# Side-chain edits in a minibinder against ribosomal protein eL30

The target is large ribosomal subunit protein eL30 from the Asgard group of archaea: MSLNQPIASAVSTGECKIGVKSSIDAIKTGKAKLVVIAANCPTDELEDIEQYAKLANIKVQKFEGTSWDLGEVVGKPFMVSAIAVIKPGDSKILKMV

The starting design is a 63-residue minibinder: MSPSLEYYLRGLARRVRREAAKGEKTPEEIVADFRAMLKLSEDPREARESRRALDILAEILAQ

Predicted complex (target, then binder):
Amino acid sequence: MSLNQPIASAVSTGECKIGVKSSIDAIKTGKAKLVVIAANCPTDELEDIEQYAKLANIKVQKFEGTSWDLGEVVGKPFMVSAIAVIKPGDSKILKMV
Amino acid sequence: MSPSLEYYLRGLARRVRREAAKGEKTPEEIVADFRAMLKLSEDPREARESRRALDILAEILAQ
Repeated sequence: MSLNQPIASAVSTGECKIGVKSSIDAIKTGKAKLVVIAANCPTDELEDIEQYAKLANIKVQKFEGTSWDLGEVVGKPFMVSAIAVIKPGDSKILKMV
Repeated sequence: MSPSLEYYLRGLARRVRREAAKGEKTPEEIVADFRAMLKLSEDPREARESRRALDILAEILAQ
């Protein structure tokens, strides 16, 4: 089951932070409910996110595409390696992970 | 350039040309809009790699 539509819906109808740094900040400030990570996210950035997410008891969900694919899903013309979901809006993404 | 990035950028180039054919913006203006949107990228590594990718896109469109 593809996560493309649930991710796009969360970004368009909910509240999300886009990018590795913004996602970590959302974890640290207690806002993030889920973090989605692109398949080609560099190991050091992935490990940082996993460390903060574990401390905050937040799930890290792997997206089965590249950071370029994830950027396209959220309508951005640049690479996106991580997305923090703060409010899912109309998306069922929090129920699907 | 990796094969997956090349595939992605050639697809993006086709979309840019299609948009430019509507007559409101040139391909160069559309790419300039994309470069301006990079300022919204808050991750320095992602921004750097995206800038390099947009340079390659501009080269593809010049062909």

The site centres on a target loop bearing Pro77, Phe78 and Met79, beside Trp68 on a helix. Around this hydrophobic patch lie polar target residues, including Ser22, Glu45, Glu72 and Ser81. The binder meets the site with three helices and the loop joining the second to the third.

None of these binders has been made or assayed; structures and binding effects alike are predictions. Each trial edits the incumbent, the best design so far, and is compared with it.

## 1. Arginine 45 to threonine

The binder's Arg45, on helix 3, rests against target Pro42, forms a salt bridge with target Glu45 and hydrogen-bonds to target Ser81. Threonine here is predicted to weaken binding, so the starting design stays. The variant cannot be placed reliably, but a short, neutral side chain presumably has neither the reach nor the charge for those partners.

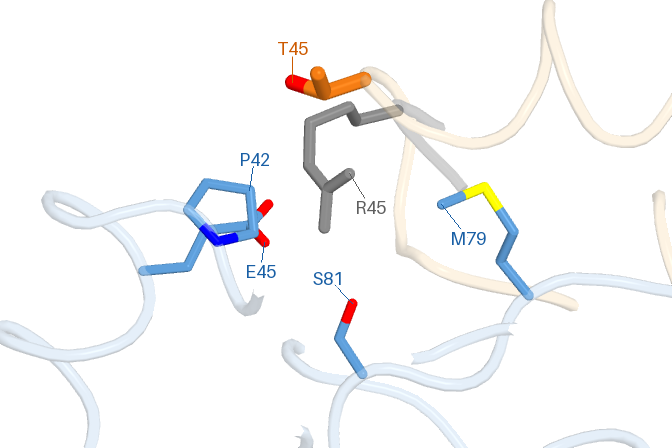
Arginine 45 to threonine, with the old side chain in gray, the new in orange, and target Pro42, Glu45, Met79 and Ser81 in blue. Each close-up shows one of several predicted models, with close polar atoms joined by dashes; some don't hold up in repeat predictions, and the text doesn't count them.

## 2. Serine 41 to valine

Ser41 sits in the binder's loop, against target Phe78. The calculation strongly favors valine, and this variant becomes the incumbent. Val41 touches the same ring, probably offering it a better nonpolar surface than a hydroxyl does. Nearby, binder Glu46 trades its packing against target Ser81 for contacts with Gly19 and Val20, including a hydrogen bond to the Val20 backbone.

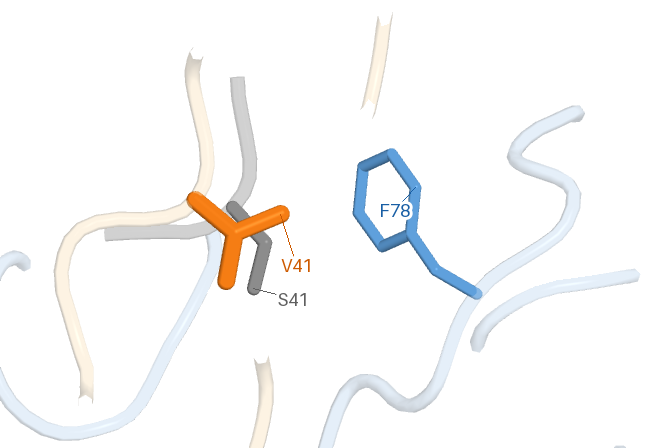
Serine 41 to valine, beside target Phe78.

## 3. Arginine 45 to glutamate

This edit reverses the charge of binder Arg45, which still engages target Pro42, Glu45 and Ser81. It is predicted to destabilize the complex greatly and is dropped. No dependable pose emerges; the likely trouble is that a salt bridge to the target's Glu45 gives way to repulsion between two carboxylates.

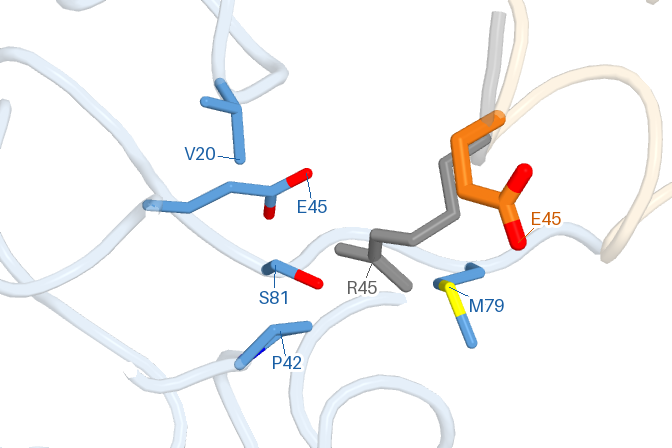
Arginine 45 to glutamate, laid onto the incumbent's pose, with target Val20, Pro42, Glu45, Met79 and Ser81.

## 4. Tyrosine 8 to valine

On binder helix 1, Tyr8 lies against target Trp68. Valine is heavily disfavored by the calculation, and the incumbent stands. The new contacts are uncertain, though a small branched side chain probably cannot replace a broad ring against the indole, and valine is also a mediocre helix former.

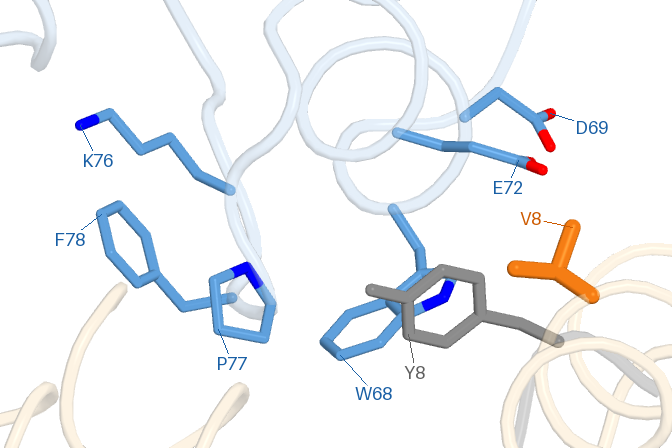
Tyrosine 8 to valine, with target residues including Trp68, Glu72, Pro77 and Phe78.

## 5. Phenylalanine 34 to leucine

Phe34 extends from binder helix 2 to target Pro77. Leucine is predicted to weaken binding sharply, so phenylalanine stays. The variant's placement is unresolved. Proline rings often sit well on aromatic faces, which suggests that hydrophobicity alone is not enough here.

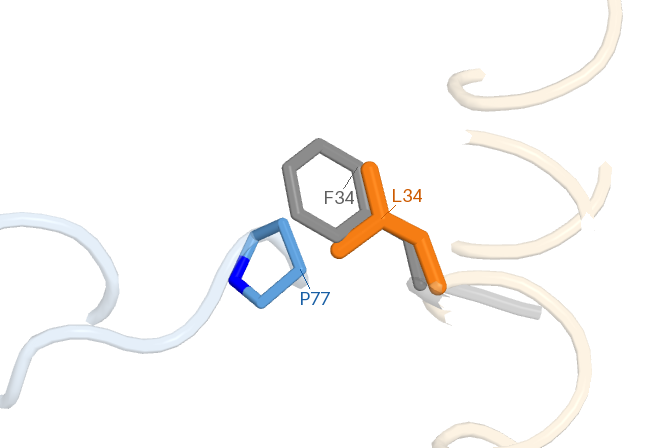
Phenylalanine 34 to leucine, next to target Pro77.

## 6. Phenylalanine 34 to aspartate

The same binder ring on target Pro77 is now exchanged for a short acid. The calculation strongly disfavors the edit, and it is discarded. There is no trustworthy geometry to inspect, but aspartate would remove the aromatic surface and put a charge against a nonpolar partner.

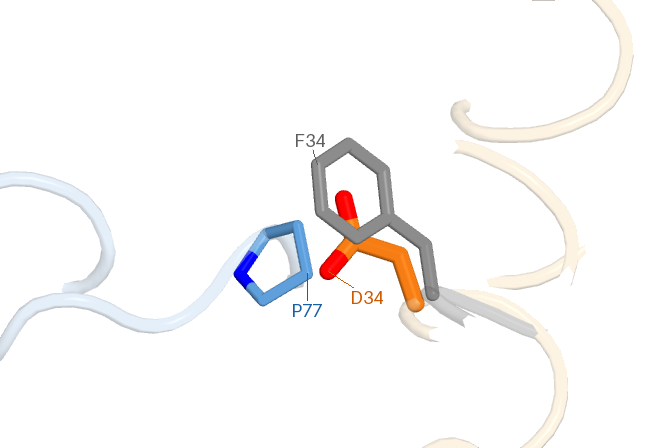
Phenylalanine 34 to aspartate, superimposed on the incumbent's pose, with target Pro77.

## 7. Leucine 5 to proline

Leu5, early in binder helix 1, leans on target Trp68. Proline is predicted to destabilize the complex severely and is not kept. The model settles on no clear arrangement. Lost packing against the tryptophan could be responsible, as could distortion of the helix by proline's constrained backbone.

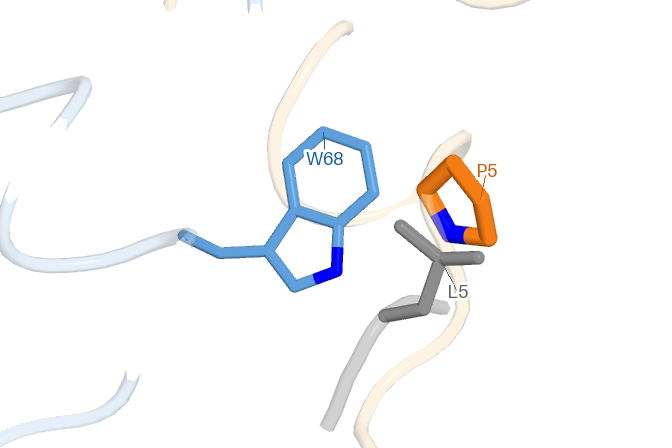
Leucine 5 to proline, beside target Trp68.

## 8. Methionine 37 to lysine

In the incumbent, Met37 on helix 2 touches both Pro77 and Phe78 of the target. With lysine, predicted binding is much weaker, and methionine is retained. The pose is in doubt, but although lysine is similarly long and flexible, its charged tip would probably be costly to bury against these rings.

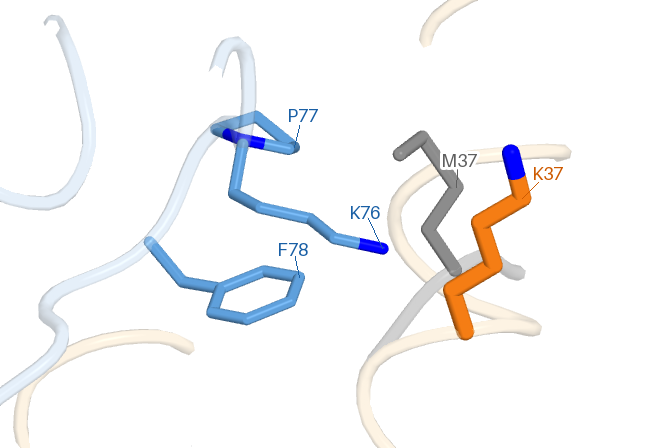
Methionine 37 to lysine, with target Lys76, Pro77 and Phe78.

## 9. Serine 50 to phenylalanine

Ser50, on binder helix 3, nestles against target Phe78 and hydrogen-bonds to the backbone of target Met79. Phenylalanine is strongly disfavored by the calculation, leaving the incumbent unchanged. Its contacts cannot be assigned with confidence. The ring cannot supply the hydroxyl's hydrogen bond and is probably too large for so close an approach.

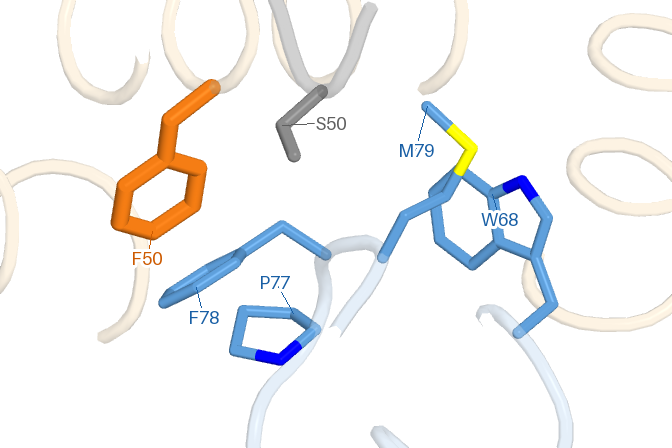
Serine 50 to phenylalanine, among target Trp68, Pro77, Phe78 and Met79.

## 10. Valine 41 to isoleucine

This edit adds one carbon to binder Val41, the loop residue against target Phe78. It is predicted to weaken binding greatly, so valine remains. With no reliable pose, the contacts do not explain so large an effect. A tight space that admits valine but nothing longer is one possibility.

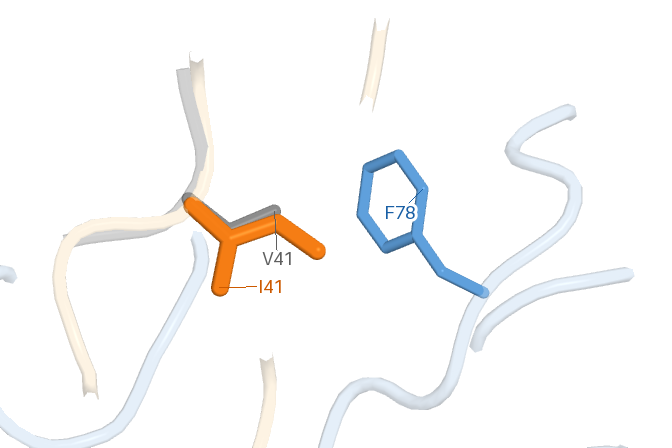
Valine 41 to isoleucine, next to target Phe78.

## 11. Serine 50 to isoleucine

Binder Ser50, which touches target Phe78 and bonds to the Met79 backbone, now becomes a branched aliphatic residue. The predicted destabilization is large, and serine is kept. This variant's position on the target is also uncertain. As with phenylalanine, added bulk and a missing hydroxyl are plausible causes, and these trials do not separate them.

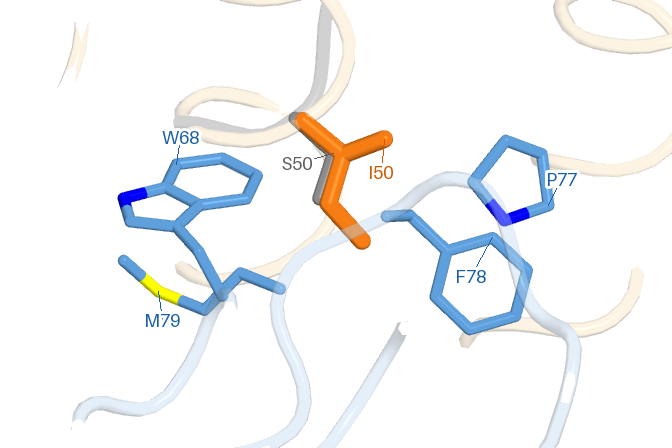
Serine 50 to isoleucine, overlaid on the incumbent's pose, with target Trp68, Pro77, Phe78 and Met79.

## 12. Glutamate 46 to leucine

Glu46 on binder helix 3 contacts target Gly19, Val20 and Met79, and hydrogen-bonds to the target backbone at Val20 and Ser81. The calculation disfavors leucine by a wide margin, and the incumbent holds. No firm pose results. Leucine might preserve some packing, but it would probably leave those backbone groups without a polar partner.

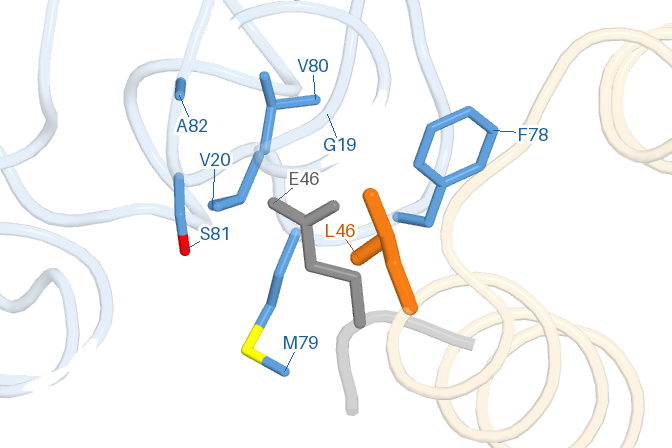
Glutamate 46 to leucine, with target residues including Gly19, Val20, Met79 and Ser81.

## 13. Tyrosine 8 to phenylalanine

Here binder Tyr8, resting on target Trp68, loses its hydroxyl. The edit is predicted to strengthen binding greatly and joins Val41 in a new incumbent.

Phe8 keeps the Trp68 contact and also reaches target Glu72, Pro77 and Phe78. Binder Ser4 gains packing and a hydrogen bond with target Thr66, and binder Leu12 meets Pro77. Some contacts go: the salt bridge from binder Arg15 to target Glu72, and the packing of binder Arg45 and Glu46 against target Glu45 and Gly19, respectively. Taken with the valine result, this suggests that the site suits an aromatic ring, which settles in more fully without a polar tip.

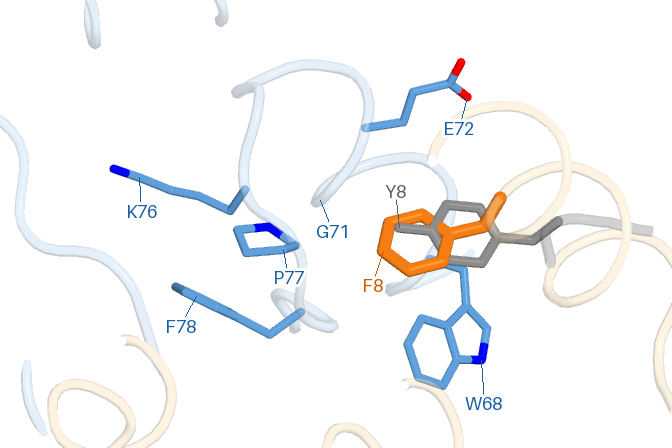
Tyrosine 8 to phenylalanine, among target Trp68, Gly71, Glu72, Lys76, Pro77 and Phe78.

## 14. Aspartate 43 to serine

Asp43, in the binder's loop, lies near another acid, target Glu45. Serine is favored by the calculation and is carried forward. Ser43 only grazes that glutamate, so the benefit probably comes from relieving repulsion. Elsewhere, binder Ser4 adds contact with target Trp68 and a hydrogen bond to target Asp69. Binder Glu42 meets target Gly19 and is no longer near the like charge of target Asp25, while binder Arg45 loses its hydrogen bond to target Ser81.

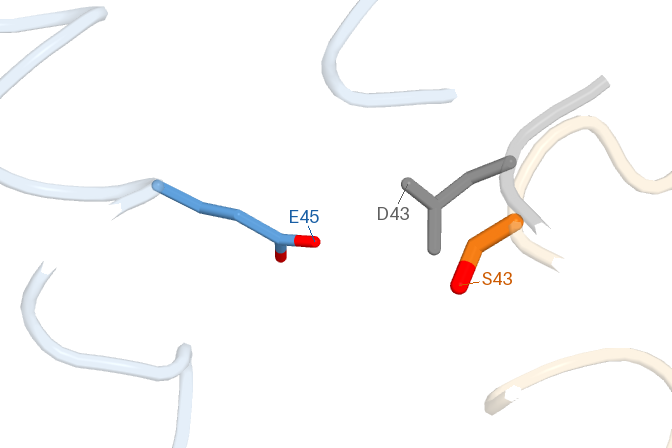
Aspartate 43 to serine, near target Glu45.

## 15. Serine 43 to lysine

Binder Ser43, in marginal contact with target Glu45, is replaced by a long, positive side chain. Predicted binding is essentially unchanged, and the incumbent keeps serine. Lys43 lies against target Val20, Lys21 and Glu45, and binder Glu42 gains a hydrogen bond to the Val20 backbone. No new salt bridge appears. Removing the negative charge seems to be what matters here, with extra contact adding little.

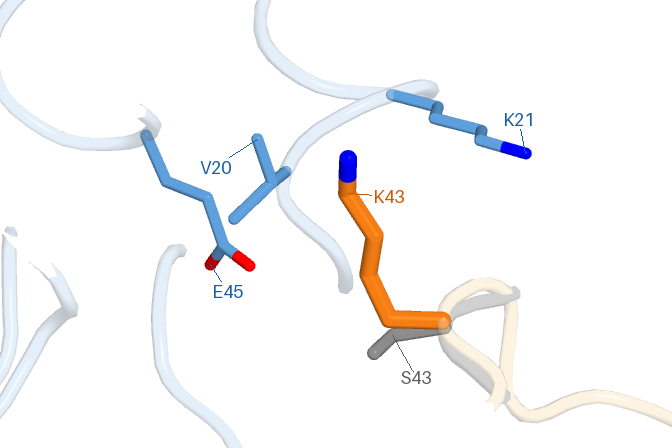
Serine 43 to lysine, with target Val20, Lys21 and Glu45.

## 16. Phenylalanine 34 to histidine

Binder Phe34, still against target Pro77, becomes a smaller, more polar ring. This is predicted to weaken binding, so the edit is set aside. His34 keeps the proline contact. Binder Arg15 swaps a hydrogen bond to the target's Gly75 backbone for a salt bridge with Glu72; binder Glu42 gains a bond to the target backbone at Val20, and binder Glu46 loses one at Ser81.

The penalty is milder than for leucine or aspartate, though those were tried on an earlier incumbent. The pattern suggests that Pro77 prefers a partner that is both aromatic and nonpolar.

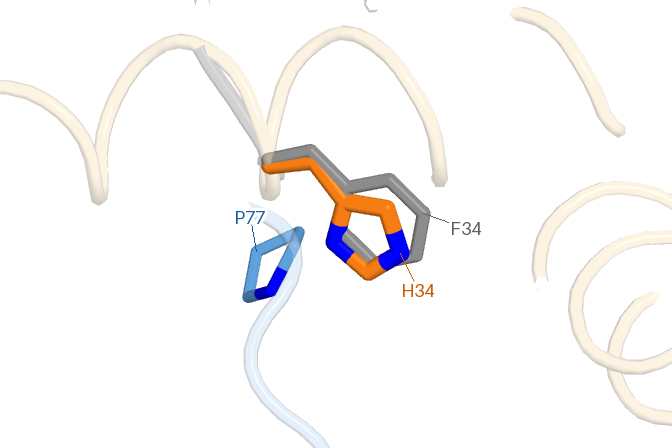
Phenylalanine 34 to histidine, beside target Pro77.

## 17. Alanine 53 to phenylalanine

Ala53 on binder helix 3 presents its methyl group to target Trp68. The calculation heavily disfavors phenylalanine, and alanine stays. The resulting pose is too uncertain to read, but a ring probably overfills the space beside the tryptophan.

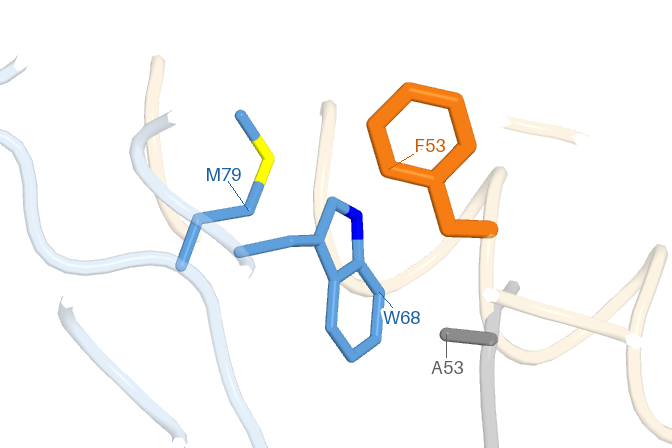
Alanine 53 to phenylalanine, with target Trp68 and Met79.

## 18. Tyrosine 7 to lysine

Tyr7 on binder helix 1 lies along target Glu72. The calculation has no clear preference between it and lysine, so the incumbent is retained. Lys7 forms a salt bridge with target Asp69 instead, and the two interactions may be worth about the same at this polar edge.

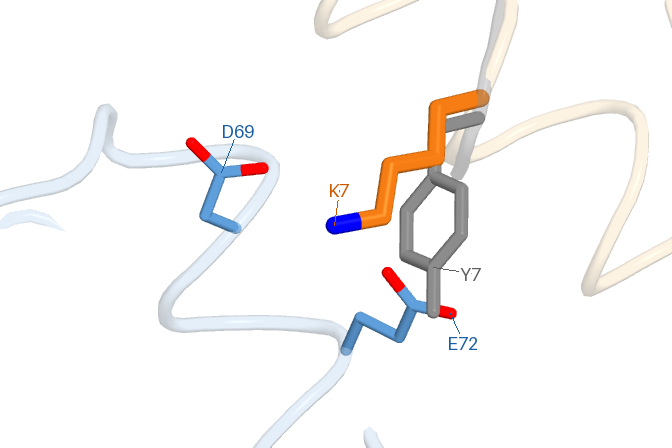
Tyrosine 7 to lysine, near target Asp69 and Glu72.

## The best design and what the target wants

The best design is the incumbent from trial 14, combining serine 41 to valine, tyrosine 8 to phenylalanine and aspartate 43 to serine. It is strongly favored over the start by the calculation, and its interface is modelled with confidence.

Its sequence is: MSPSLEYFLRGLARRVRREAAKGEKTPEEIVADFRAMLKLVESPREARESRRALDILAEILAQ

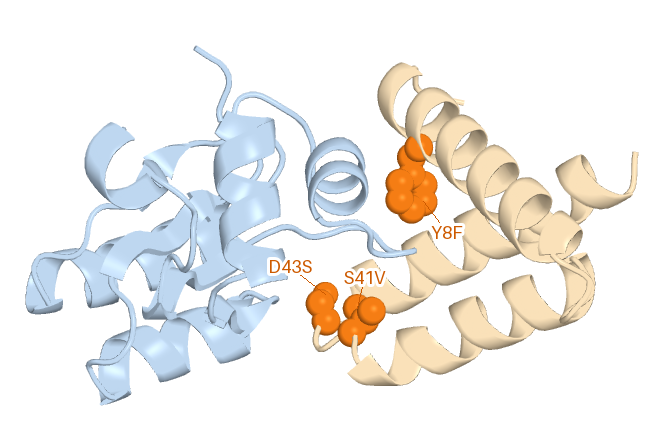
The whole final complex, with the target in pale blue, the binder in pale orange and the side chains that differ from the start as orange spheres.

The predictions favor a closely fitted nonpolar surface over target Trp68, Pro77 and Phe78. On the binder, that means phenylalanine at 8 and 34, leucine at 5, methionine at 37 and valine at 41, with Leu12 and Leu38 adding contacts that no trial probes. Small residues are preferred where helix 3 approaches the target: alanine at 53 and a hydrogen-bonding serine at 50.

Around that core, the predictions favor binder Glu46 bonding to the target backbone, and binder Arg45 pairing with target Glu45. Binder positions 7 and 43 are more permissive, each accepting lysine without a predicted gain. The changes to avoid, by these calculations, are an acid at 43 or 45, charge at 34 or 37, loss of the ring at 8 or 34, a nonpolar replacement at 46, proline at 5, and anything bulkier than the favored residues at 41, 50 and 53.